Notes on a minibinder for a CMP/dCMP-type deaminase domain

The binder covers a patch of the target built from two helices, the strand leading into the second one, and nearby loops that include the chain's C-terminal end. One helix shows acidic side chains beside a valine. The other helix and the tail offer mostly greasy and aromatic surface, with a histidine and the strand's lysine close by. The target is a CMP/dCMP-type deaminase domain-containing protein from the Terrabacteria group, possibly one domain of a longer chain. Every structure and every effect on binding described here was computed by a prediction model; none was measured in a laboratory.

Target sequence: MVNELERLLSNSNSPYDKECFSCIVVMKDGNTFSGVTVKNSVFRDAIYAEQAAIARAITSGYKYGDFAEIHIMVSTSNINDLRHINKDMIVEHFEPSSEVFLYDINRNSKIMKVGHLIFNIY

Starting minibinder, 71 residues: PSREERFRAFAADPERIAELYDDAKFYLRVLERHGVNSEEARRVYRAQQQTIAAIEAGDKRRAFEVALANQ

A model of the two together, with the target as the first chain:
């Protein structure tokens, strides 16, 4: 998983940004879908890695209850940069018991449940 | 930072408190649409209800403690 996430980062189109993300969503049936940060000159048209991965799964016919895991890597050495992921997209499509795997480029990791994502304090 | 220092930072940040409130209401709507059918979903649903109630009562300490326990 982590080797593939790192490989995917090189596909991200982020020419003016030091920070990009890769994502793999794992379905309960074992199928996977990937996504990477896609930057755009009109910022509202940019795509989060998790948006891309989730959209691909939905396009393939998967629905709420079909998602098992989400894995996200940031291109920096600071795992706290993952506080900027699109949590709203994740909680909309993943059951609260689904697992979130977060990594930085140095392979520091954090595992949590989707149900813990939206409690925004320090 | 200590837990008390974290609380003071939270309590002094009305934008953070508003975000927590809006997120809680959002997540309640998501869970209600899909059903509160698992132990984890029930835990989150109750925690978000408690967060909303605490914020509406002006009880910043309670809101902080509920969020911290569910993080």
């Amino acid at each position: 998983m982590v080797n593939e996430l790192e490989r995917l980062l090189s596909n991200s189109n982020s020419p003016y940004d030091k920070e990009c993300f890769s994502c793999i969503v794992v379905m309960k049936d074992g199928n996977t879908f990937s996504g990477v940060t896609v930057k755009n000159s009109v910022f509202r048209d940019a795509i989060y890695a998790e948006q891309a991965a989730i959209a691909r799964a939905i396009t393939s016919g998967y629905k709420y209850g079909d998602f098992a895991e989400i894995h996200i890597m940031v291109s920096t050495s600071n795992i706290n940069d993952l506080r900027h992921i699109n949590k709203d997209m994740i909680v909309e499509h993943f059951e609260p018991s689904s697992e979130v795997f977060l990594y930085d480029i140095n392979r520091n990791s954090k595992i949590m449940k989707v149900g813990h994502l939206i409690f925004n304090i320090y | 930072p200590s837990r008390e220092e974290r609380f003071r930072a939270f309590a002094a940040d009305p934008e953070r408190i508003a975000e927590l409130y809006d997120d809680a209401k959002f997540y309640l709507r998501v869970l209600e649409r899909h059903g509160v059918n698992s132990e984890e979903a029930r835990r989150v649903y109750r925690a978000q209800q408690q967060t909303i109630a605490a914020i509406e009562a002006g009880d910043k300490r309670r809101a902080f403690e509920v969020a911290l326990a569910n993080q």

In the starting model, binder helix 2 did much of the work. Its Y27 lay against target V91 and G115, its F26 against D88, V91 and I118, and its R33 formed a salt bridge with E92. Binder F10, in helix 1, sat on target I121. Binder helix 3 reached P96, S97, K113 and H116 through E40, and F119 through A47 and Q48. Helix 4 and the binder's own tail closed over F119, I121 and H116. This design was the first incumbent.

Step 1 brought two swaps, F10D in helix 1 and D23S in helix 2. Relative to the incumbent, predicted binding deteriorated by a wide margin. F10 had rested on target I121, while D10 made only slight contact with Y122. D23 had touched I118, hydrogen-bonded to N120 and sat near D88, a like charge; S23 kept only the I118 contact. A likely reason is that a charged acid suits the greasy I121 spot poorly, though the two swaps were not separated. The incumbent stayed.

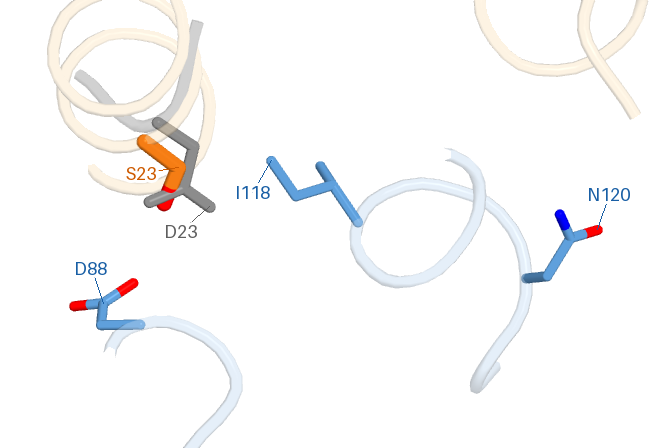
Close-up of D23S near target D88, I118 and N120, with the old side chain in gray, the new one in orange and the target's residues in blue. Dashes in these pictures mark polar contacts in a single prediction; the text follows the consensus of the predictions, so the two can differ.

Step 2 paired Y27Q with R33K, both in helix 2. Against the target, the pair was predicted to be favorable, by a plain margin. Y27 had covered V91 and G115. Q27 touched V91 and I118, and its side chain hydrogen-bonded to the backbone of G115. K33 kept the salt bridge with E92, as expected when one positive side chain replaces another. Binder E40 also gained a salt bridge with target K113. The gain belongs to the pair, and both swaps were carried into the new incumbent.

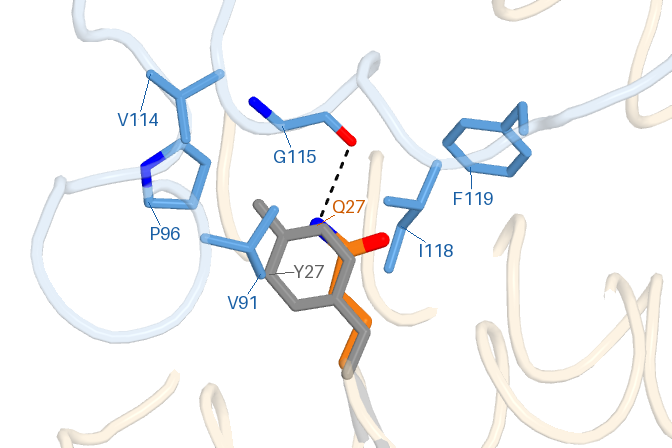
Close-up of Y27Q with target residues V91, P96, V114, G115, I118 and F119.

Step 3 combined V30W in helix 2 with E40R and A41V in helix 3. Judged against the incumbent, the variant's predicted hold on the target was far looser. V30 had sat on E92, E40 had paired with K113 and hydrogen-bonded to H116, and A41 had only grazed P96. The model did not settle on a trustworthy placement for the variant, so its new contacts cannot be read. One plausible contributor is that R40 would bring a positive charge towards K113, where a negative one had been. The incumbent stayed.

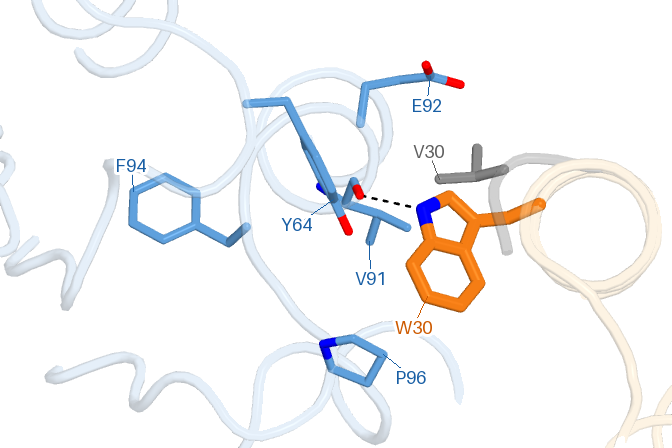
Close-up of V30W with target residues Y64, V91, E92, F94 and P96.

Step 4 tried F10I in helix 1 together with A41I in helix 3. The modeled complex suggested that this pair loosened binding to the target severely compared with the incumbent. F10 had rested on I121 and A41 had lightly met P96. Again the predicted placement was too uncertain to supply new contacts. Isoleucine is greasy like phenylalanine but lacks the flat ring, which may matter at position 10; the swap at 41 could equally be involved. Neither was kept.

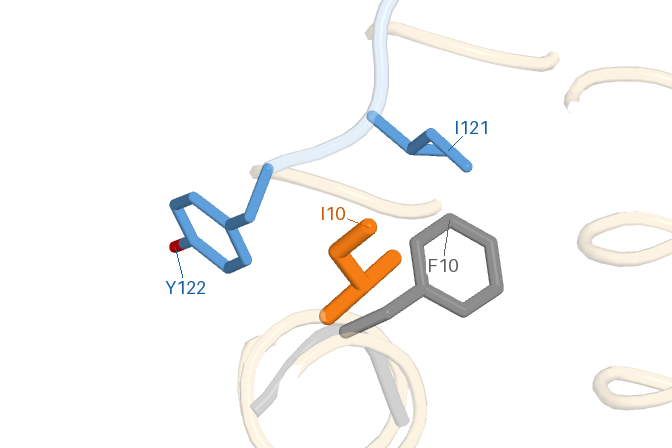
Close-up of F10I, laid onto the earlier design's pose, with target residues I121 and Y122.

Step 5 paired H34R in helix 2 with Q48V in helix 3. The predicted binding outcome, with the incumbent as the point of comparison, was a plain gain. H34 had only lain against Y64. R34 kept that contact and added a salt bridge with E92, plus a side-chain hydrogen bond to the E92 backbone. V48 still sat on F119, as Q48 had. Arginine's positive charge is a natural match for the acidic E92, and that probably helped, though Q48V came along with it. Both swaps moved into the new incumbent.

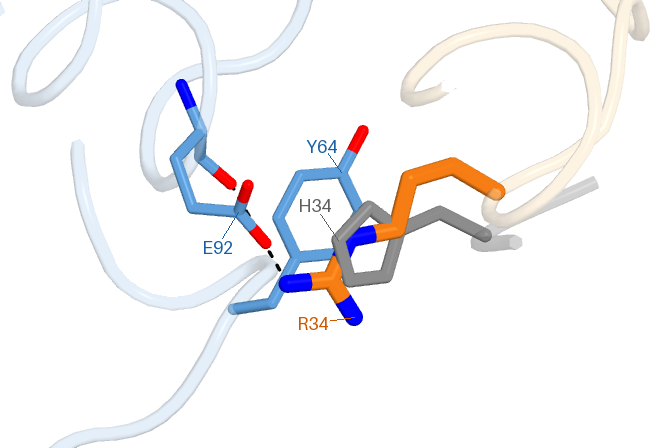
Close-up of H34R with target residues Y64 and E92.

Step 6 introduced Q27F and R34I, both in helix 2. Relative to the incumbent, predicted binding deteriorated by a wide margin. F27 spread over V91, G115 and I118, but the hydrogen bond from Q27 to the G115 backbone was gone. I34 still touched Y64 and lost both links to E92. The likeliest cost is that an uncharged, greasy side chain cannot answer E92, although the swap at 27 may have contributed. The incumbent stayed.

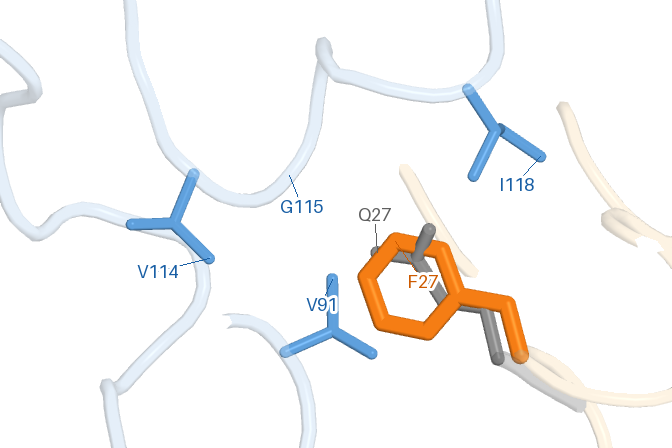
Close-up of Q27F with target residues V91, V114, G115 and I118.

Step 7 made three swaps: F26K and Q27Y in helix 2, and E40Q in helix 3. Against the target, the set was predicted to be favorable, again plainly so. F26 had lain against D88, V91 and E92; K26 kept D88 and formed a salt bridge with it. Y27, the starting residue restored, covered V91, G115 and I118. Q40 gave up the salt bridge with K113 but kept its contacts with P96, S97 and K113 and its hydrogen bond to H116. Opposite charges meeting at D88 may explain part of the gain, which no single swap can claim. All three were carried forward.

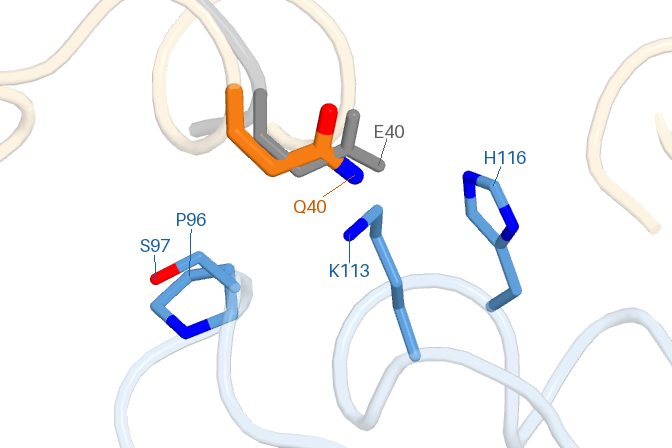
Close-up of E40Q with target residues P96, S97, K113 and H116.

Step 8 put V30W in helix 2 alongside Q40E in helix 3. Judged against the incumbent, the variant's predicted hold on the target was far looser. W30 touched Y64 as well as E92, and E40 regained the salt bridge with K113. Nearby, however, K33 lost its salt bridge with E92, R34 its hydrogen bond to the E92 backbone, and K26 its packing against D88. The bulk of tryptophan may have crowded these neighbors. The incumbent stayed.

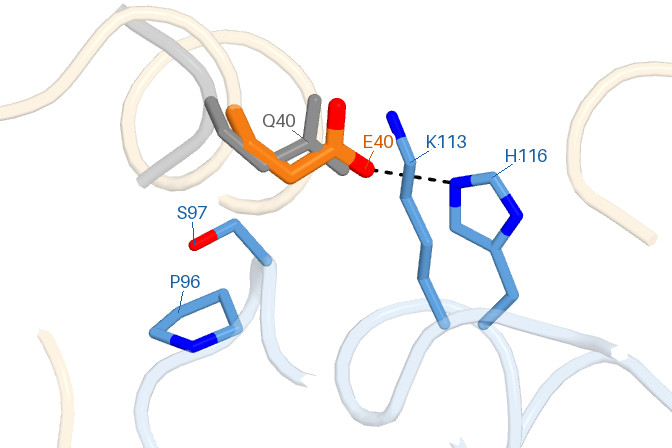
Close-up of Q40E with target residues P96, S97, K113 and H116.

Step 9 tested A67M in helix 4 with N70R in the tail. The modeled complex suggested that the pair loosened binding to the target compared with the incumbent, by a plain margin. M67 still sat on F119. R70 kept F119, added packing on H116, and made hydrogen bonds from its own backbone to H116 and N120. F10, meanwhile, lost its contact with I121. The local contacts grew rather than shrank, so they do not explain the result well. Neither swap was kept.

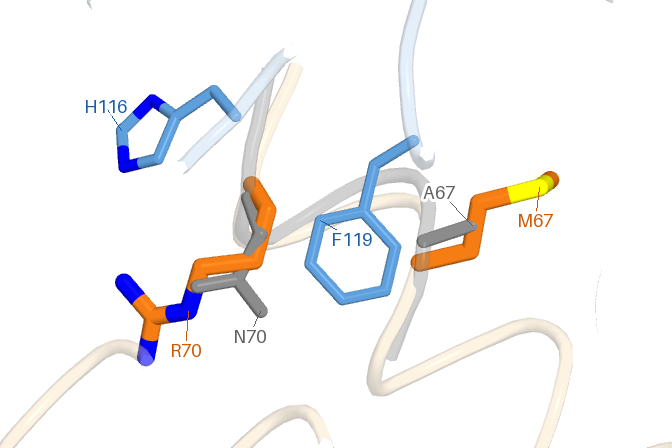
Close-up of N70R and A67M with target residues H116 and F119.

Step 10 gathered R6K in helix 1 with A24L and Y27K in helix 2. The predicted binding outcome, compared with the incumbent, was a large loss. K6 touched Y122, where R6 had held nothing steadily, and L24 reached I118 and F119. K27 hydrogen-bonded through its side chain to the backbone of V91 and touched I118, but the tyrosine's packing on V91 and G115 disappeared. K33 also lost its salt bridge with E92. Trading an aromatic ring for a charged chain on a largely greasy spot is a reasonable suspect, not an isolated one. The incumbent stayed.

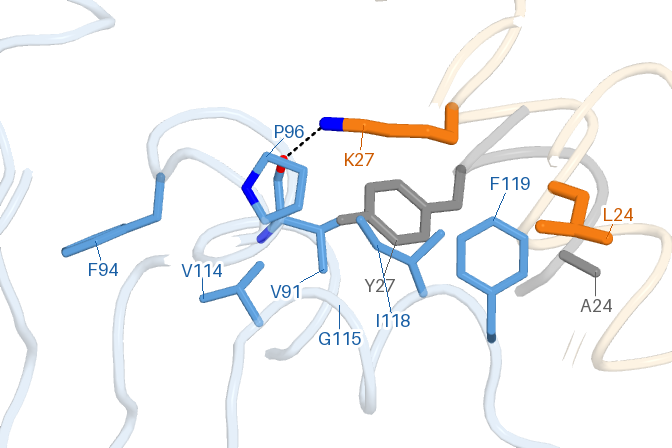
Close-up of Y27K and A24L with target residues V91, F94, P96, V114, G115, I118 and F119.

Step 11 paired Y27I with V30Y, both in helix 2. Relative to the incumbent, predicted binding deteriorated by a wide margin. I27 kept V91 and I118 but dropped G115. Y30 touched V91 and E92 and hydrogen-bonded to E92, yet K33 and R34 both lost their salt bridges with that same residue. A larger side chain at 30 may have come at the expense of those charge pairs. Neither swap was kept.

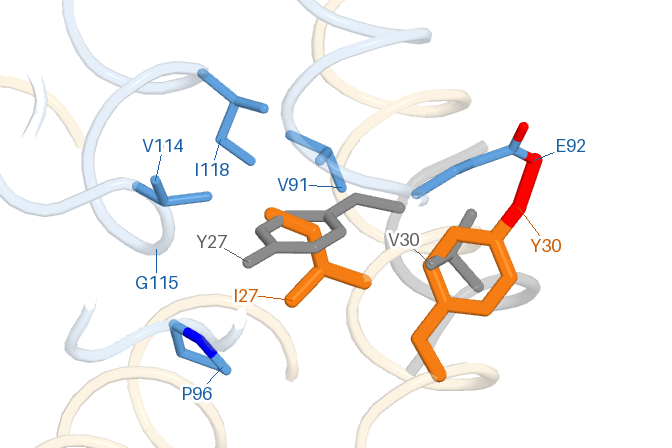
Close-up of Y27I and V30Y with target residues V91, E92, P96, V114, G115 and I118.

Step 12 made two swaps side by side in helix 2, K33R and R34H. Against the target, the pair was predicted to have about no effect. R33 held the salt bridge with E92 just as K33 had. H34 lost the salt bridge that R34 made there, but kept Y64 and the side-chain hydrogen bond to the E92 backbone. With a positive partner for E92 still in place at 33, the loss at 34 may have been cushioned. The incumbent stayed, with K33 and R34.

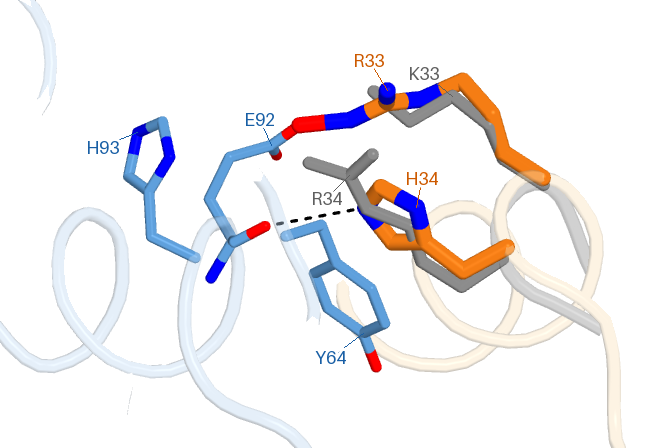
Close-up of R34H and K33R with target residues Y64, E92 and H93.

Step 13 combined F10L in helix 1 with Y27S in helix 2. Judged against the incumbent, the variant's predicted hold on the target was far looser. L10 made only light contact with I121, and S27 only brushed V91 and I118, with G115 left uncovered. R34 also lost both its links to E92, while K26 picked up a salt bridge there. Serine is probably too small to replace a tyrosine's coverage, though F10L shares the blame. The incumbent stayed.

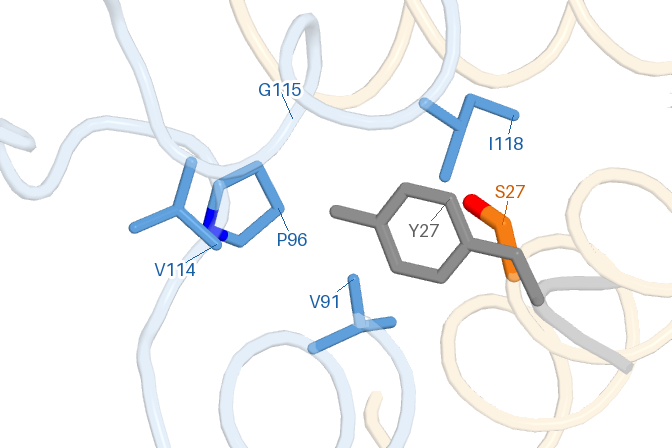
Close-up of Y27S with target residues V91, P96, V114, G115 and I118.

Step 14 brought R16N and R34N, both in helix 2. The modeled complex suggested that the pair loosened binding to the target compared with the incumbent, by a plain margin. N16 gained a hydrogen bond to Y122 and sat against it, where R16 had made only light contact with I121 and Y122. N34 kept Y64 but lost both links to E92. Asparagine is shorter and uncharged, so it could not replace arginine's salt bridge. Neither swap was kept.

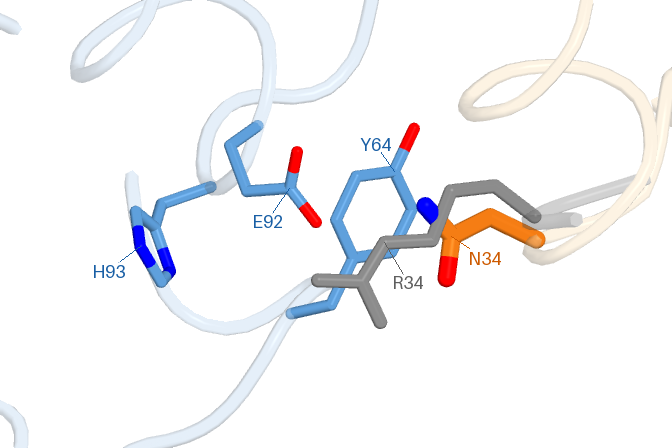
Close-up of R34N with target residues Y64, E92 and H93.

Step 15 tried F10L in helix 1, A47Q in helix 3 and V66L in helix 4. The predicted binding outcome, compared with the incumbent, was a large loss. L10 still sat on I121, Q47 still sat on F119, and position 66 had no steady contact with the target before or after. E19 lost its salt bridge with K87, and Q71 its contact with N120. These changes look modest beside the size of the loss, so the cause remains open. The incumbent stayed.

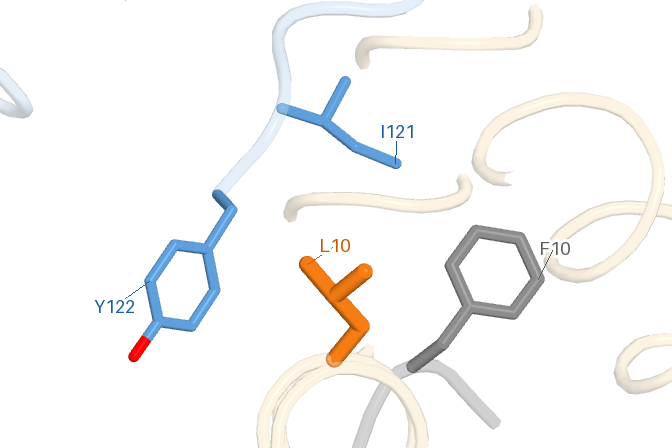
Close-up of F10L with target residues I121 and Y122.

Step 16 paired Y27W in helix 2 with N70D in the tail. Relative to the incumbent, predicted binding deteriorated by a wide margin. W27 touched more of the target than Y27 had, adding P96 and V114 to V91, G115 and I118. D70 stayed against F119, while V30 lost its contact with E92. Tryptophan's extra size may have disturbed the fit around it, but the contacts alone do not settle the matter. Neither swap was kept.

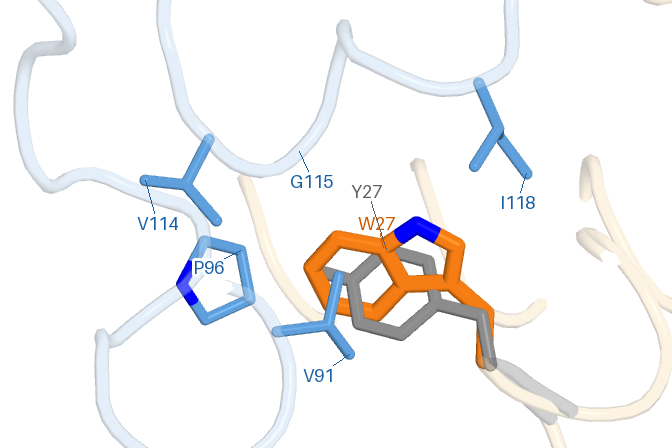
Close-up of Y27W with target residues V91, P96, V114, G115 and I118.

Step 17 put K26H in helix 2 with A47F in helix 3. Against the target, the pair was predicted to be unfavorable, by a plain margin. H26 still lay against D88 and hydrogen-bonded to E92, but the salt bridge from K26 to D88 was lost. F47 stayed on F119, while V48 lost its contact with that residue. Histidine carries a positive charge less reliably than lysine, which may have weakened the match to D88. The incumbent stayed.

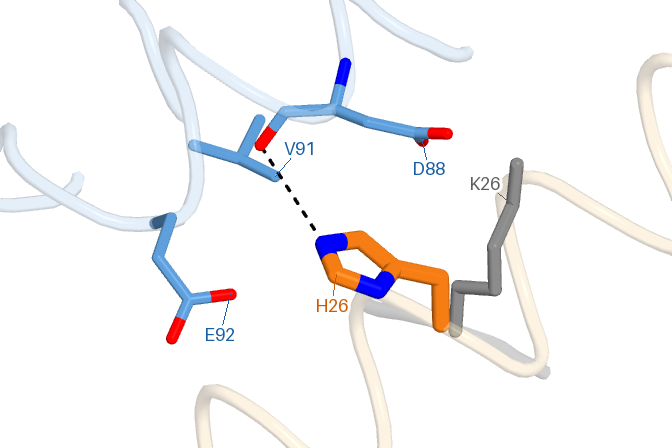
Close-up of K26H with target residues D88, V91 and E92.

Step 18 combined L31I and R34Q in helix 2 with Q71L at the tail. The modeled complex suggested that these swaps loosened binding to the target severely compared with the incumbent. I31 lost the light touch L31 had on P96. Q34 hydrogen-bonded to Y64 and to the backbone of V91, but no longer engaged E92. L71 sat on F119 and N120, without the side-chain hydrogen bond Q71 had made to the F119 backbone. The missing positive charge opposite E92 is a likely part of the loss. None of the three was kept.

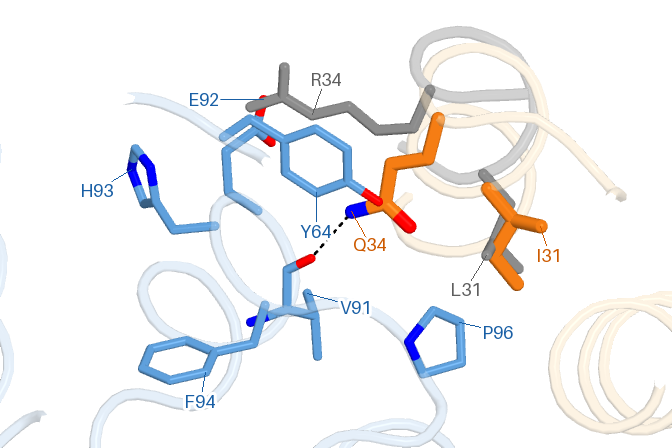
Close-up of R34Q and L31I with target residues Y64, V91, E92, H93, F94 and P96.

The incumbent from step 7 was therefore the best design overall, and its predicted binding was far better than the start's. It differs from the start by F26K, R33K, H34R, E40Q and Q48V; position 27 went to glutamine and came back to tyrosine.

Final design: PSREERFRAFAADPERIAELYDDAKKYLRVLEKRGVNSEQARRVYRAVQQTIAAIEAGDKRRAFEVALANQ

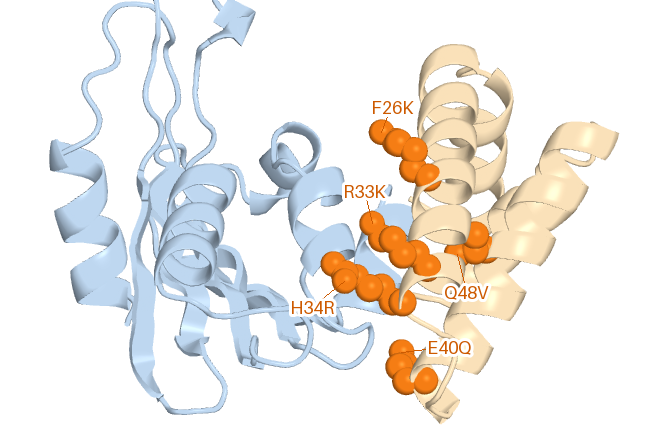
The whole final complex, with the target in pale blue, the binder in pale orange, and the side chains that differ from the start as orange spheres.

What this target wants from a binder, as far as the predictions go, is positive charge over its acidic helix and well-fitted packing over its second helix and tail. The predictions favor lysine at 26 for D88, lysine or arginine at 33 for E92, and arginine at 34 for E92 and Y64. Histidine at 34 was tolerated alongside K33R, whereas isoleucine, asparagine and glutamine there, which all lost contact with E92, came only in losing sets.

Position 27 covers V91, G115 and I118. Tyrosine is the best-supported choice, and glutamine served well earlier. Phenylalanine, tryptophan, isoleucine, lysine and serine all appeared in sets with large predicted losses, so neither an aromatic ring nor wider contact is enough by itself. Keeping valine at 30 is also favored, since tryptophan and tyrosine there went with large losses.

At the greasy end, the predictions favor phenylalanine at 10 for I121, valine at 48 and alanine at 47 for F119. At 40, glutamine or glutamate can serve P96, S97, K113 and H116; arginine appeared only in a losing set. The safest reading is to avoid acid at 10, extra bulk at 30, and the loss of positive charge facing D88 and E92. Most of these swaps were tried in company, so each lesson is a lead for single-swap tests, not a settled rule.